Engineer: The target is a polymerase beta nucleotidyltransferase domain-containing protein from unclassified Bdellovibrionales, possibly just one domain. Our binder is a nanobody.

Target: MKTIYLNDAQKKIVLEILTRHFPNQKYFIFGSRATGKKLKPFSDLDIAIQSTTRLNDPSLAKASEDFSASDLPFKVDLVDLDSISPEFISNIKSDLILLTETTPTNPSR

Starting nanobody: QVQLQESGGGLVQAGGSLRLSCAASGNISSLRALGWYRQAPGKEREFVAAITKLGTPQYADSVKGRFTISRDNAKNTVYLQMNSLKPEDTAVYYCASGSEEYWGQGTQVTVSS

Folding the sequences together gives this model.
């Protein structure tokens, strides 16, 4: 089972914000906090959201505002998995880790 | 623009303590975290500790249990309390933003045996 490079408190904040803005959707971590490659102490957190309908810009903007106001020490970047290019999807597909309350964390940084 | 100014470095015997201060000024409301890095002669700069706006700390494994980071938001100042100092802690200590965009000038900490 793949782990994500967050601590438990950070995961809780992230899920609280995601479930508030995107209820009943799937969330995936990608990038350095999914792979552990080139991970710095405050590397950005990259999140892809998969929904049954295309997400609109206001909902992404509201979630981004909540992430910016949170006590997370890093920036959170949100993308709608169903609206990004096929090239972008192919680049991150193998790195996607489903984010749920039970997803194991690796708080090494 | 943000300015970071360190103070509190010096010479101390092994087992001793020092407290470093980092005063931040300028457009500091946008900073998500402030912290400390250090660089020993001939070595790469390494992360030591950082603290978020609300006071959540993070430490490198090499300093956990010996160093404590704190902040005073009224003074826009971050402190690094360094206890049980070892010669291996000898370095120039830099205050930096979590994004690593802003850096202080550095303060020398020397731990003698």
């Amino acid at each position: 089972m793949k782990t994500i490079y967050l601590n438990d408190a950070q995961k809780k904040i992230v899920l609280e914000i995601l479930t508030r803005h995107f209820p009943n959707q799937k969330y995936f971590i990608f990038g350095s906090r999914a792979t552990g490659k080139k991970l710095k102490p405050f590397s950005d957190l990259d999140i892809a959201i998969q929904s049954t309908t295309r997400l609109n810009d206001p909902s992404l903007a509201k979630a981004s505002e909540d992430f910016s106001a949170s006590d997370l020490p890093f920036k959170v970047d949100l993308v709608d998995l169903d609206s990004i290019s096929p090239e972008f999807i192919s680049n991150i597909k193998s790195d996607l880790i489903l984010l749920t309350e039970t997803t194991p964390t690796n708080p090494s940084r | 623009q943000v300015q970071l100014q360190e103070s509190g470095g010096g010479l101390v015997q092994a087992g001793g303590s020092l407290r470093l201060s980092c005063a931040a000024s300028g457009n500091i409301s946008s900073l998500r975290a402030l912290g400390w890095y250090r660089q020993a002669p001939g070595k790469e700069r390494e992360f030591v500790a950082a603290i978020t706006k609300l006071g959540t700390p993070q430490y490198a494994d090499s300093v956990k249990g010996r160093f404590t980071i704190s902040r005073d938001n009224a003074k826009n100042t971050v402190y690094l309390q360094m206890n049980s100092l070892k010669p291996e802690d000898t370095a120039v200590y830099y205050c930096a933003s979590g994004s690593e965009e802003y850096w202080g000038q550095g303060t020398q900490v020397t731990v003698s045996s």

Where does it sit?

Analyst: Mainly on two target loops, at P41 and F42 and around D71 to F74. Numbering is sequential along each chain, not an antibody scheme, and all mutations are in the binder. Every structure and outcome here is a model's prediction, untested by experiment.

Engineer: T52 in CDR2 hydrogen-bonds to target D71 and packs against D71 and P73, while G98 in CDR3 grazes target F42. How does T52R with G98F alter recognition?

Analyst: Predicted recognition worsens sharply, with no reliable pose. Either larger side chain might crowd the interface.

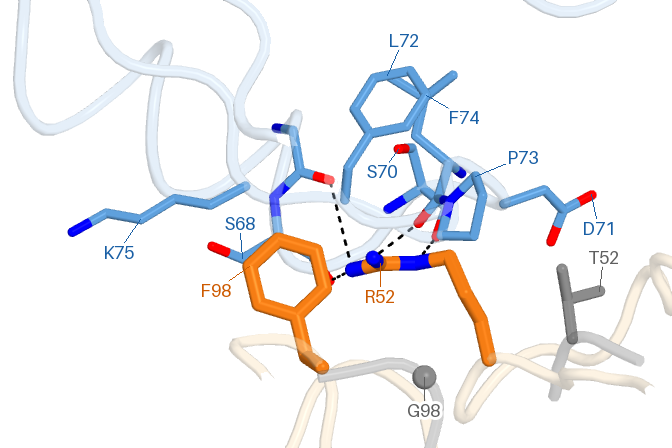
T52R and G98F near target D71 to F74, with old side chains gray, new ones orange and target residues blue. Here and below, any dashes link polar atoms that lie close in one sampled model; the text counts only contacts that most of the models share.

Engineer: Back on the parent sequence, E100 brushes target K40. Does E100D with G98D cost any binding?

Analyst: No, predicted binding holds. D98 packs against target F42 and D100 still brushes K40, but binder R32 loses its hydrogen bonds to the backbone of target F67 and S68. We keep the parent sequence.

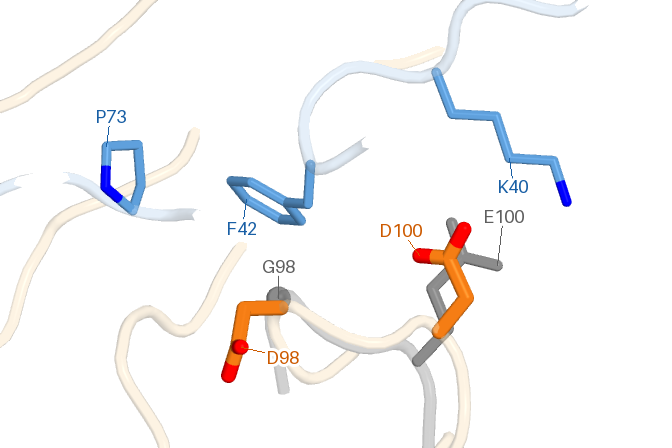
G98D and E100D with target K40, F42 and P73.

Engineer: Is T52L with G98K predicted to strengthen or weaken binding?

Analyst: To weaken it greatly; no convincing pose emerges. Leucine cannot make threonine's hydrogen bond to target D71, though the lysine could also be responsible.

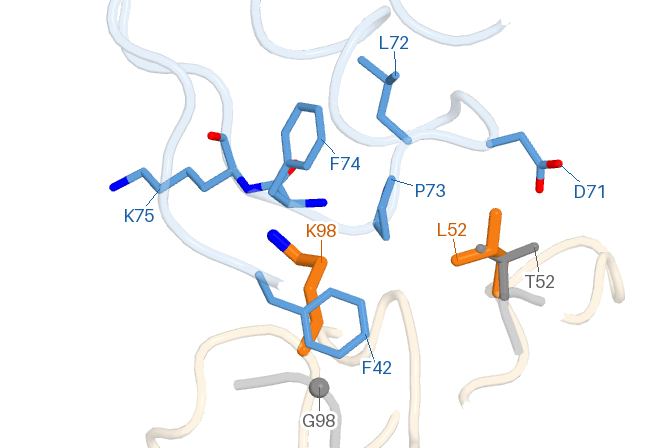
T52L and G98K with target F42, D71 and P73.

Engineer: K53 grazes target D71, while L34 and E101 have no steady contact. Do L34I, K53R and E101D together reduce affinity?

Analyst: No, they raise predicted affinity, and this becomes the parent sequence. R53 hydrogen-bonds to the backbone of target S68 and S70, while the other two still lack steady contacts. Arginine's branched tip suits backbone carbonyls, a plausible explanation, although no variant isolates it.

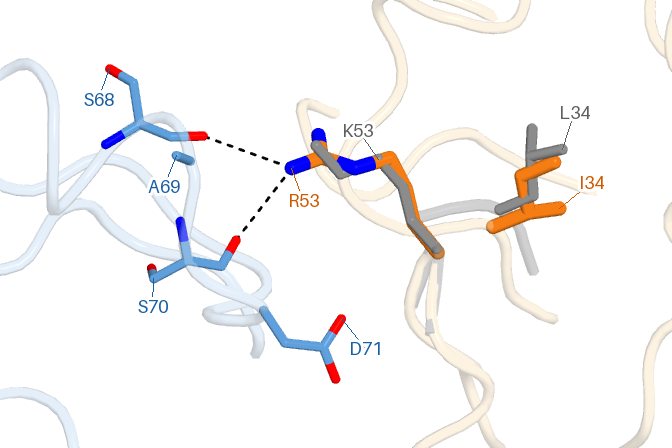
K53R and L34I with target S68 to D71.

Engineer: R32 in CDR1 hydrogen-bonds to the target backbone at F67, S68, S70, L72 and F74, and L54 contacts target D71. Is R32N with L54F and G98D an improvement?

Analyst: No, it's a predicted step backward. The pose shifts, and F54 packs along target A69 to D71, but N32 keeps only packing on P73 and F74, and binder R53 loses its bond to S70. Asparagine may be too short to replace arginine.

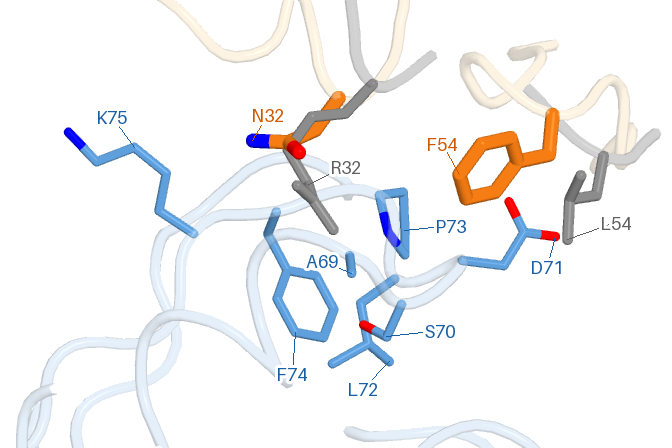
R32N and L54F with target A69 to K75.

Engineer: T52 still hydrogen-bonds to target D71, and G98 still grazes F42. How does T52K with G98D alter recognition?

Analyst: Predicted recognition improves, and we keep both. K52 forms a salt bridge with target D71 and packs against P73. The pose shifts: binder framework residue Y37 meets target P41 and F42 and bonds to F42's backbone, while R32 lets go of F67 and S68. The charge pair probably helps, but charge alone seems insufficient, since arginine fares badly here alongside F98.

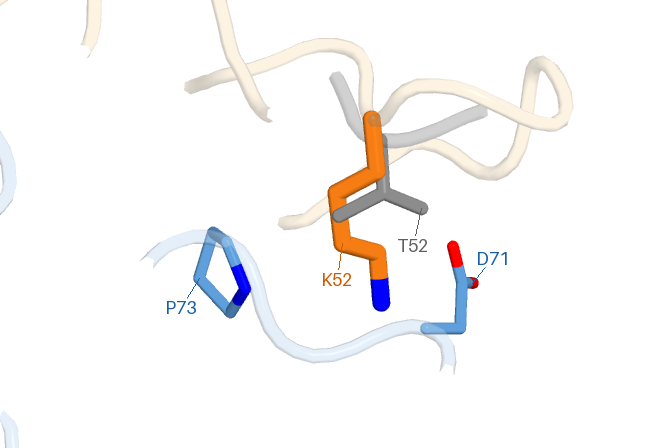
T52K with target D71 and P73.

Engineer: Q58 now lightly touches target N7, Q10 and P73. Does Q58E cost any binding?

Analyst: No, it gains predicted binding and joins the parent sequence. E58 hydrogen-bonds to target N7 and Q10, and binder L54 packs against D71. A carboxylate is a strong acceptor, which likely suits those amide-bearing residues.

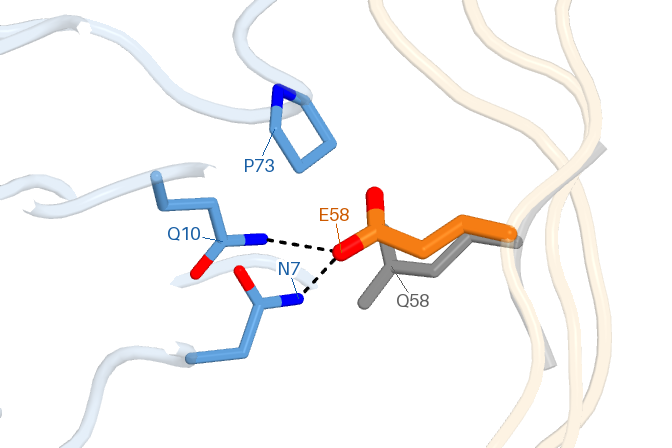
Q58E with target N7, Q10 and P73.

Engineer: A33 packs against target F42 and P73. Is A33L predicted to strengthen or weaken binding?

Analyst: To weaken it severely, leaving no dependable pose. Leucine suits those rings chemically, but the space probably fits little more than a methyl group.

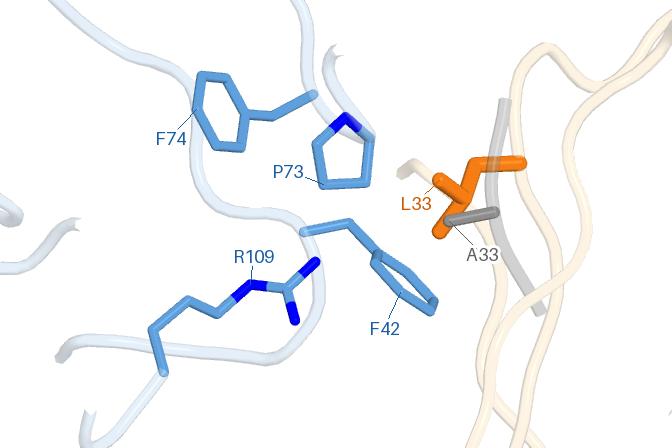
A33L with target F42, P73 and F74.

Engineer: P57 has no steady contact, and E100 now grazes target P41. Does P57T with E100D reduce affinity?

Analyst: No, predicted affinity rises, so both carry forward. D100 packs against target P41, and binder K52 adds a bond to D71's backbone. T57 makes no steady contact, though replacing proline might let CDR2 settle. Neither mutation can take sole credit.

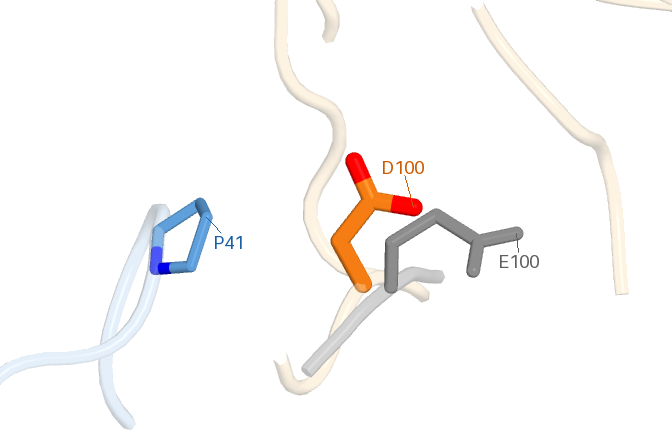
E100D with target P41.

Engineer: G35 just reaches target F42. Is G35D an improvement on the parent sequence?

Analyst: No, it's a large predicted step backward, without a credible pose. It probably forces a charge into tight space beside the aromatic ring.

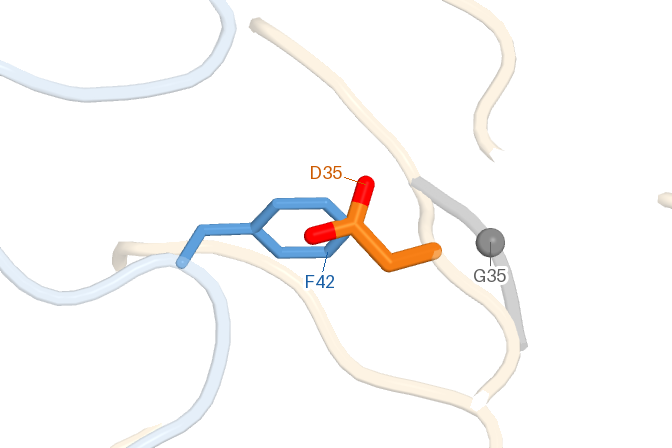
G35D with target F42, the variant overlaid on the parent's pose.

Engineer: D98 now packs against target F42. How does D98P alter recognition?

Analyst: Predicted recognition worsens drastically, and the pose becomes uncertain. Proline restricts the backbone and removes its amide hydrogen, which may distort CDR3.

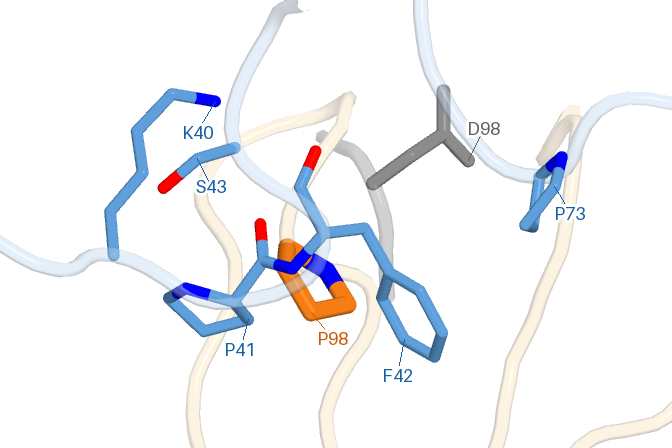
D98P with target K40 to S43 and P73, overlaid on the parent's pose.

Engineer: T56 hydrogen-bonds to and packs against target D71. Does T56N with G35S, beside target F42, cost any binding?

Analyst: Yes, much predicted binding is lost, along with any clear pose. Perhaps even serine is too large at 35, or asparagine cannot reproduce threonine's bond.

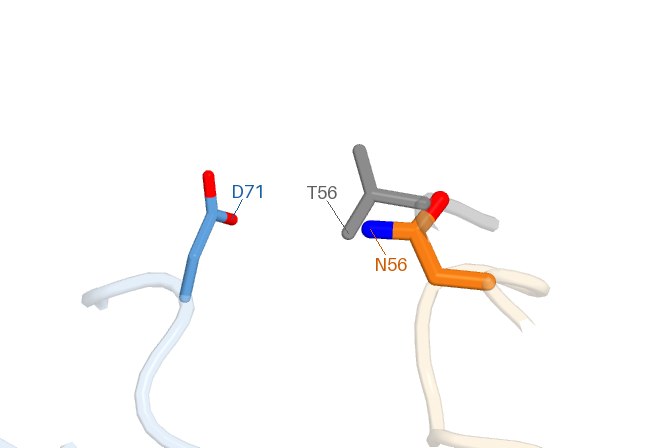
T56N with target D71.

Engineer: K52 holds target D71 by a salt bridge and a backbone bond. Is K52Y, with D98A against target F42, predicted to strengthen or weaken binding?

Analyst: To weaken it greatly. Y52 bonds to target Q10, A98 still packs on F42, and binder R32 regains backbone bonds. But the D71 salt bridge goes, as do binder Y37's hold on F42 and a salt bridge between binder E44 and target R109. Those losses apparently outweigh the gains.

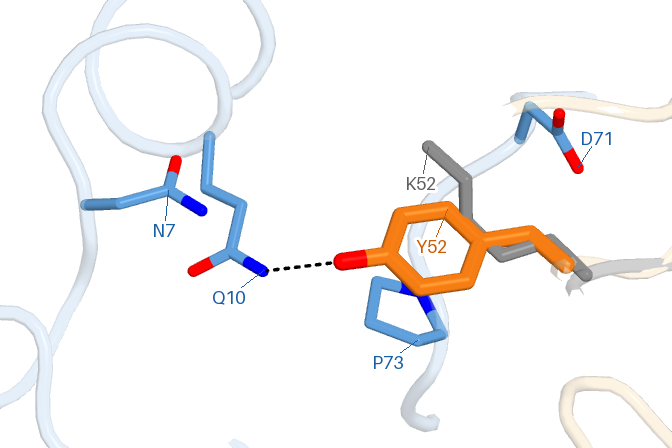
K52Y with target N7, Q10, D71 and P73.

Engineer: In the parent sequence, R32 now lies against target P73, F74 and K75. Does R32V reduce affinity?

Analyst: Yes, predicted affinity falls steeply, with no trustworthy pose. Arginine's long side chain seems to matter even as a packing surface, which short, branched valine cannot supply.

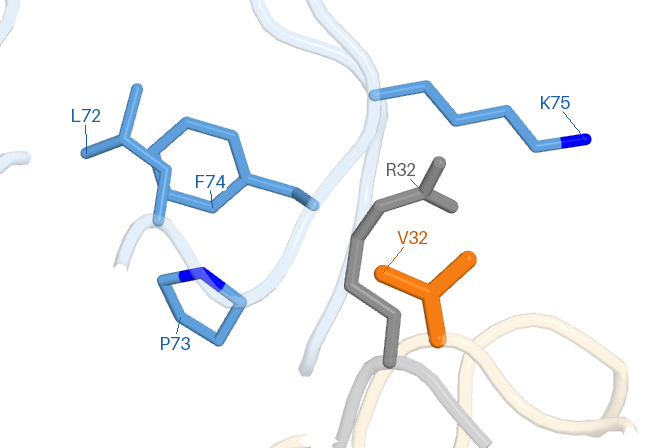
R32V with target L72 to K75.

Engineer: E58 bonds to target N7 and Q10, S97 grazes target P41 and F42, and Y102 grazes P41. Is E58G with S97D and Y102I an improvement?

Analyst: No, it's predicted to be far worse, and no pose is convincing. Glycine removes a side chain shown to help in the predictions, but either CDR3 mutation could contribute.

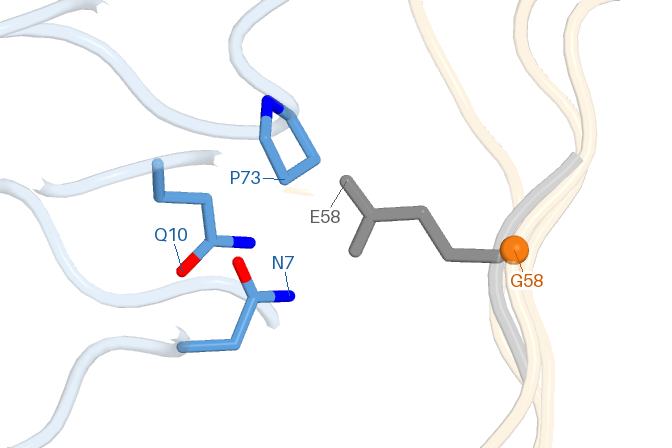
E58G with target N7, Q10 and P73, overlaid on the parent's pose.

Engineer: R32 and K52 both contact the target loop around P73. How does R32N with K52T alter recognition?

Analyst: Predicted recognition worsens greatly. N32 no longer reaches target K75, and T52 hydrogen-bonds to D71 without a salt bridge. Binder D101 pairs with target K40, but framework bonds to target F42, S108 and R109 disappear. Shortening both side chains may unseat the wider interface.

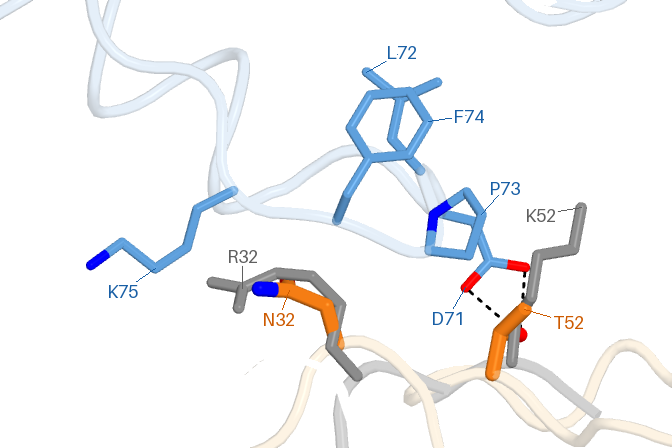
R32N and K52T with target D71 to K75.

Engineer: A96 packs against target P41, and D98 against F42. Does A96V with D98I cost any binding?

Analyst: Yes, predicted binding drops heavily, with no reliable pose. These branched side chains may crowd the target loop despite matching its hydrophobic character.

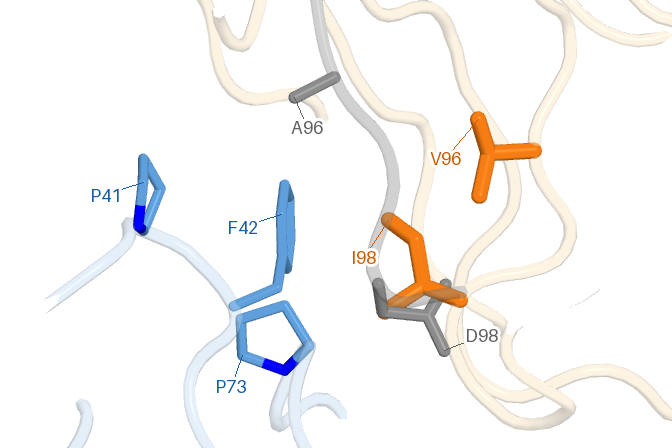
A96V and D98I with target P41, F42 and P73.

Engineer: Is A33M, replacing the alanine against target F42 and P73, predicted to strengthen or weaken binding?

Analyst: To weaken it severely, again without a clear pose. Flexible methionine fares like leucine, suggesting that size is the obstacle.

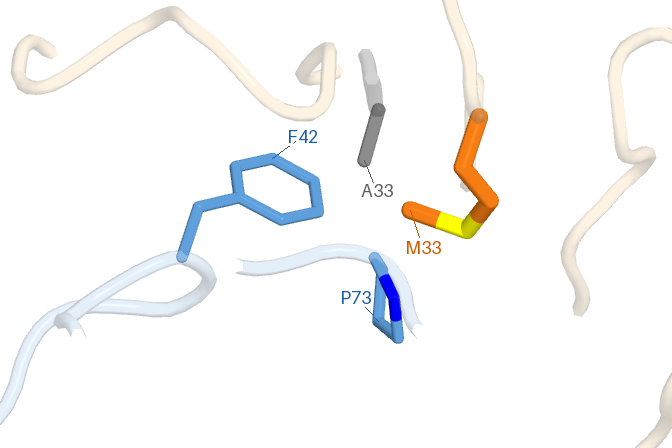
A33M with target F42 and P73.

Engineer: Which design comes out best?

Analyst: The one carrying L34I, T52K, K53R, P57T, Q58E, G98D, E100D and E101D. It is predicted to bind far better than the start, with a confidently modelled interface.

Final nanobody: QVQLQESGGGLVQAGGSLRLSCAASGNISSLRAIGWYRQAPGKEREFVAAIKRLGTTEYADSVKGRFTISRDNAKNTVYLQMNSLKPEDTAVYYCASDSDDYWGQGTQVTVSS

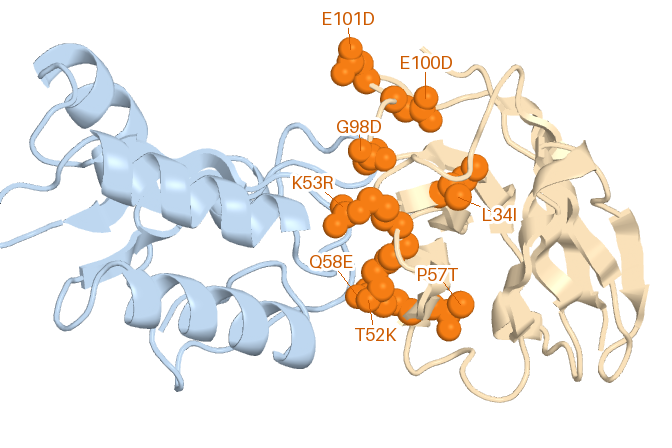
The final complex, with the target pale blue, the binder pale orange and changed side chains as orange spheres.

Engineer: So what does this target want from a binder?

Analyst: The predictions favor polar partners around target D71: lysine at 52 for the salt bridge, threonine at 56 for a hydrogen bond, and arginine at 53 reaching S68's backbone. They favor glutamate at 58 for target N7 and Q10, and a long arginine at 32 along target P73 to K75.

Around target P41 and F42, they favor small residues, binder A33, G35, A50 and A96, with short aspartates at 98 and 100. The framework contributes too: binder Y37 and W103 hold the target's L39 to F42 stretch, while binder E44, R45 and F47 engage target S108 and R109.

The single mutations argue against bulk at 33, aspartate at 35, proline at 98 and valine at 32. Less certainly, because they come from combined mutations, the predictions also disfavor large side chains at 98 and giving up K52 or E58.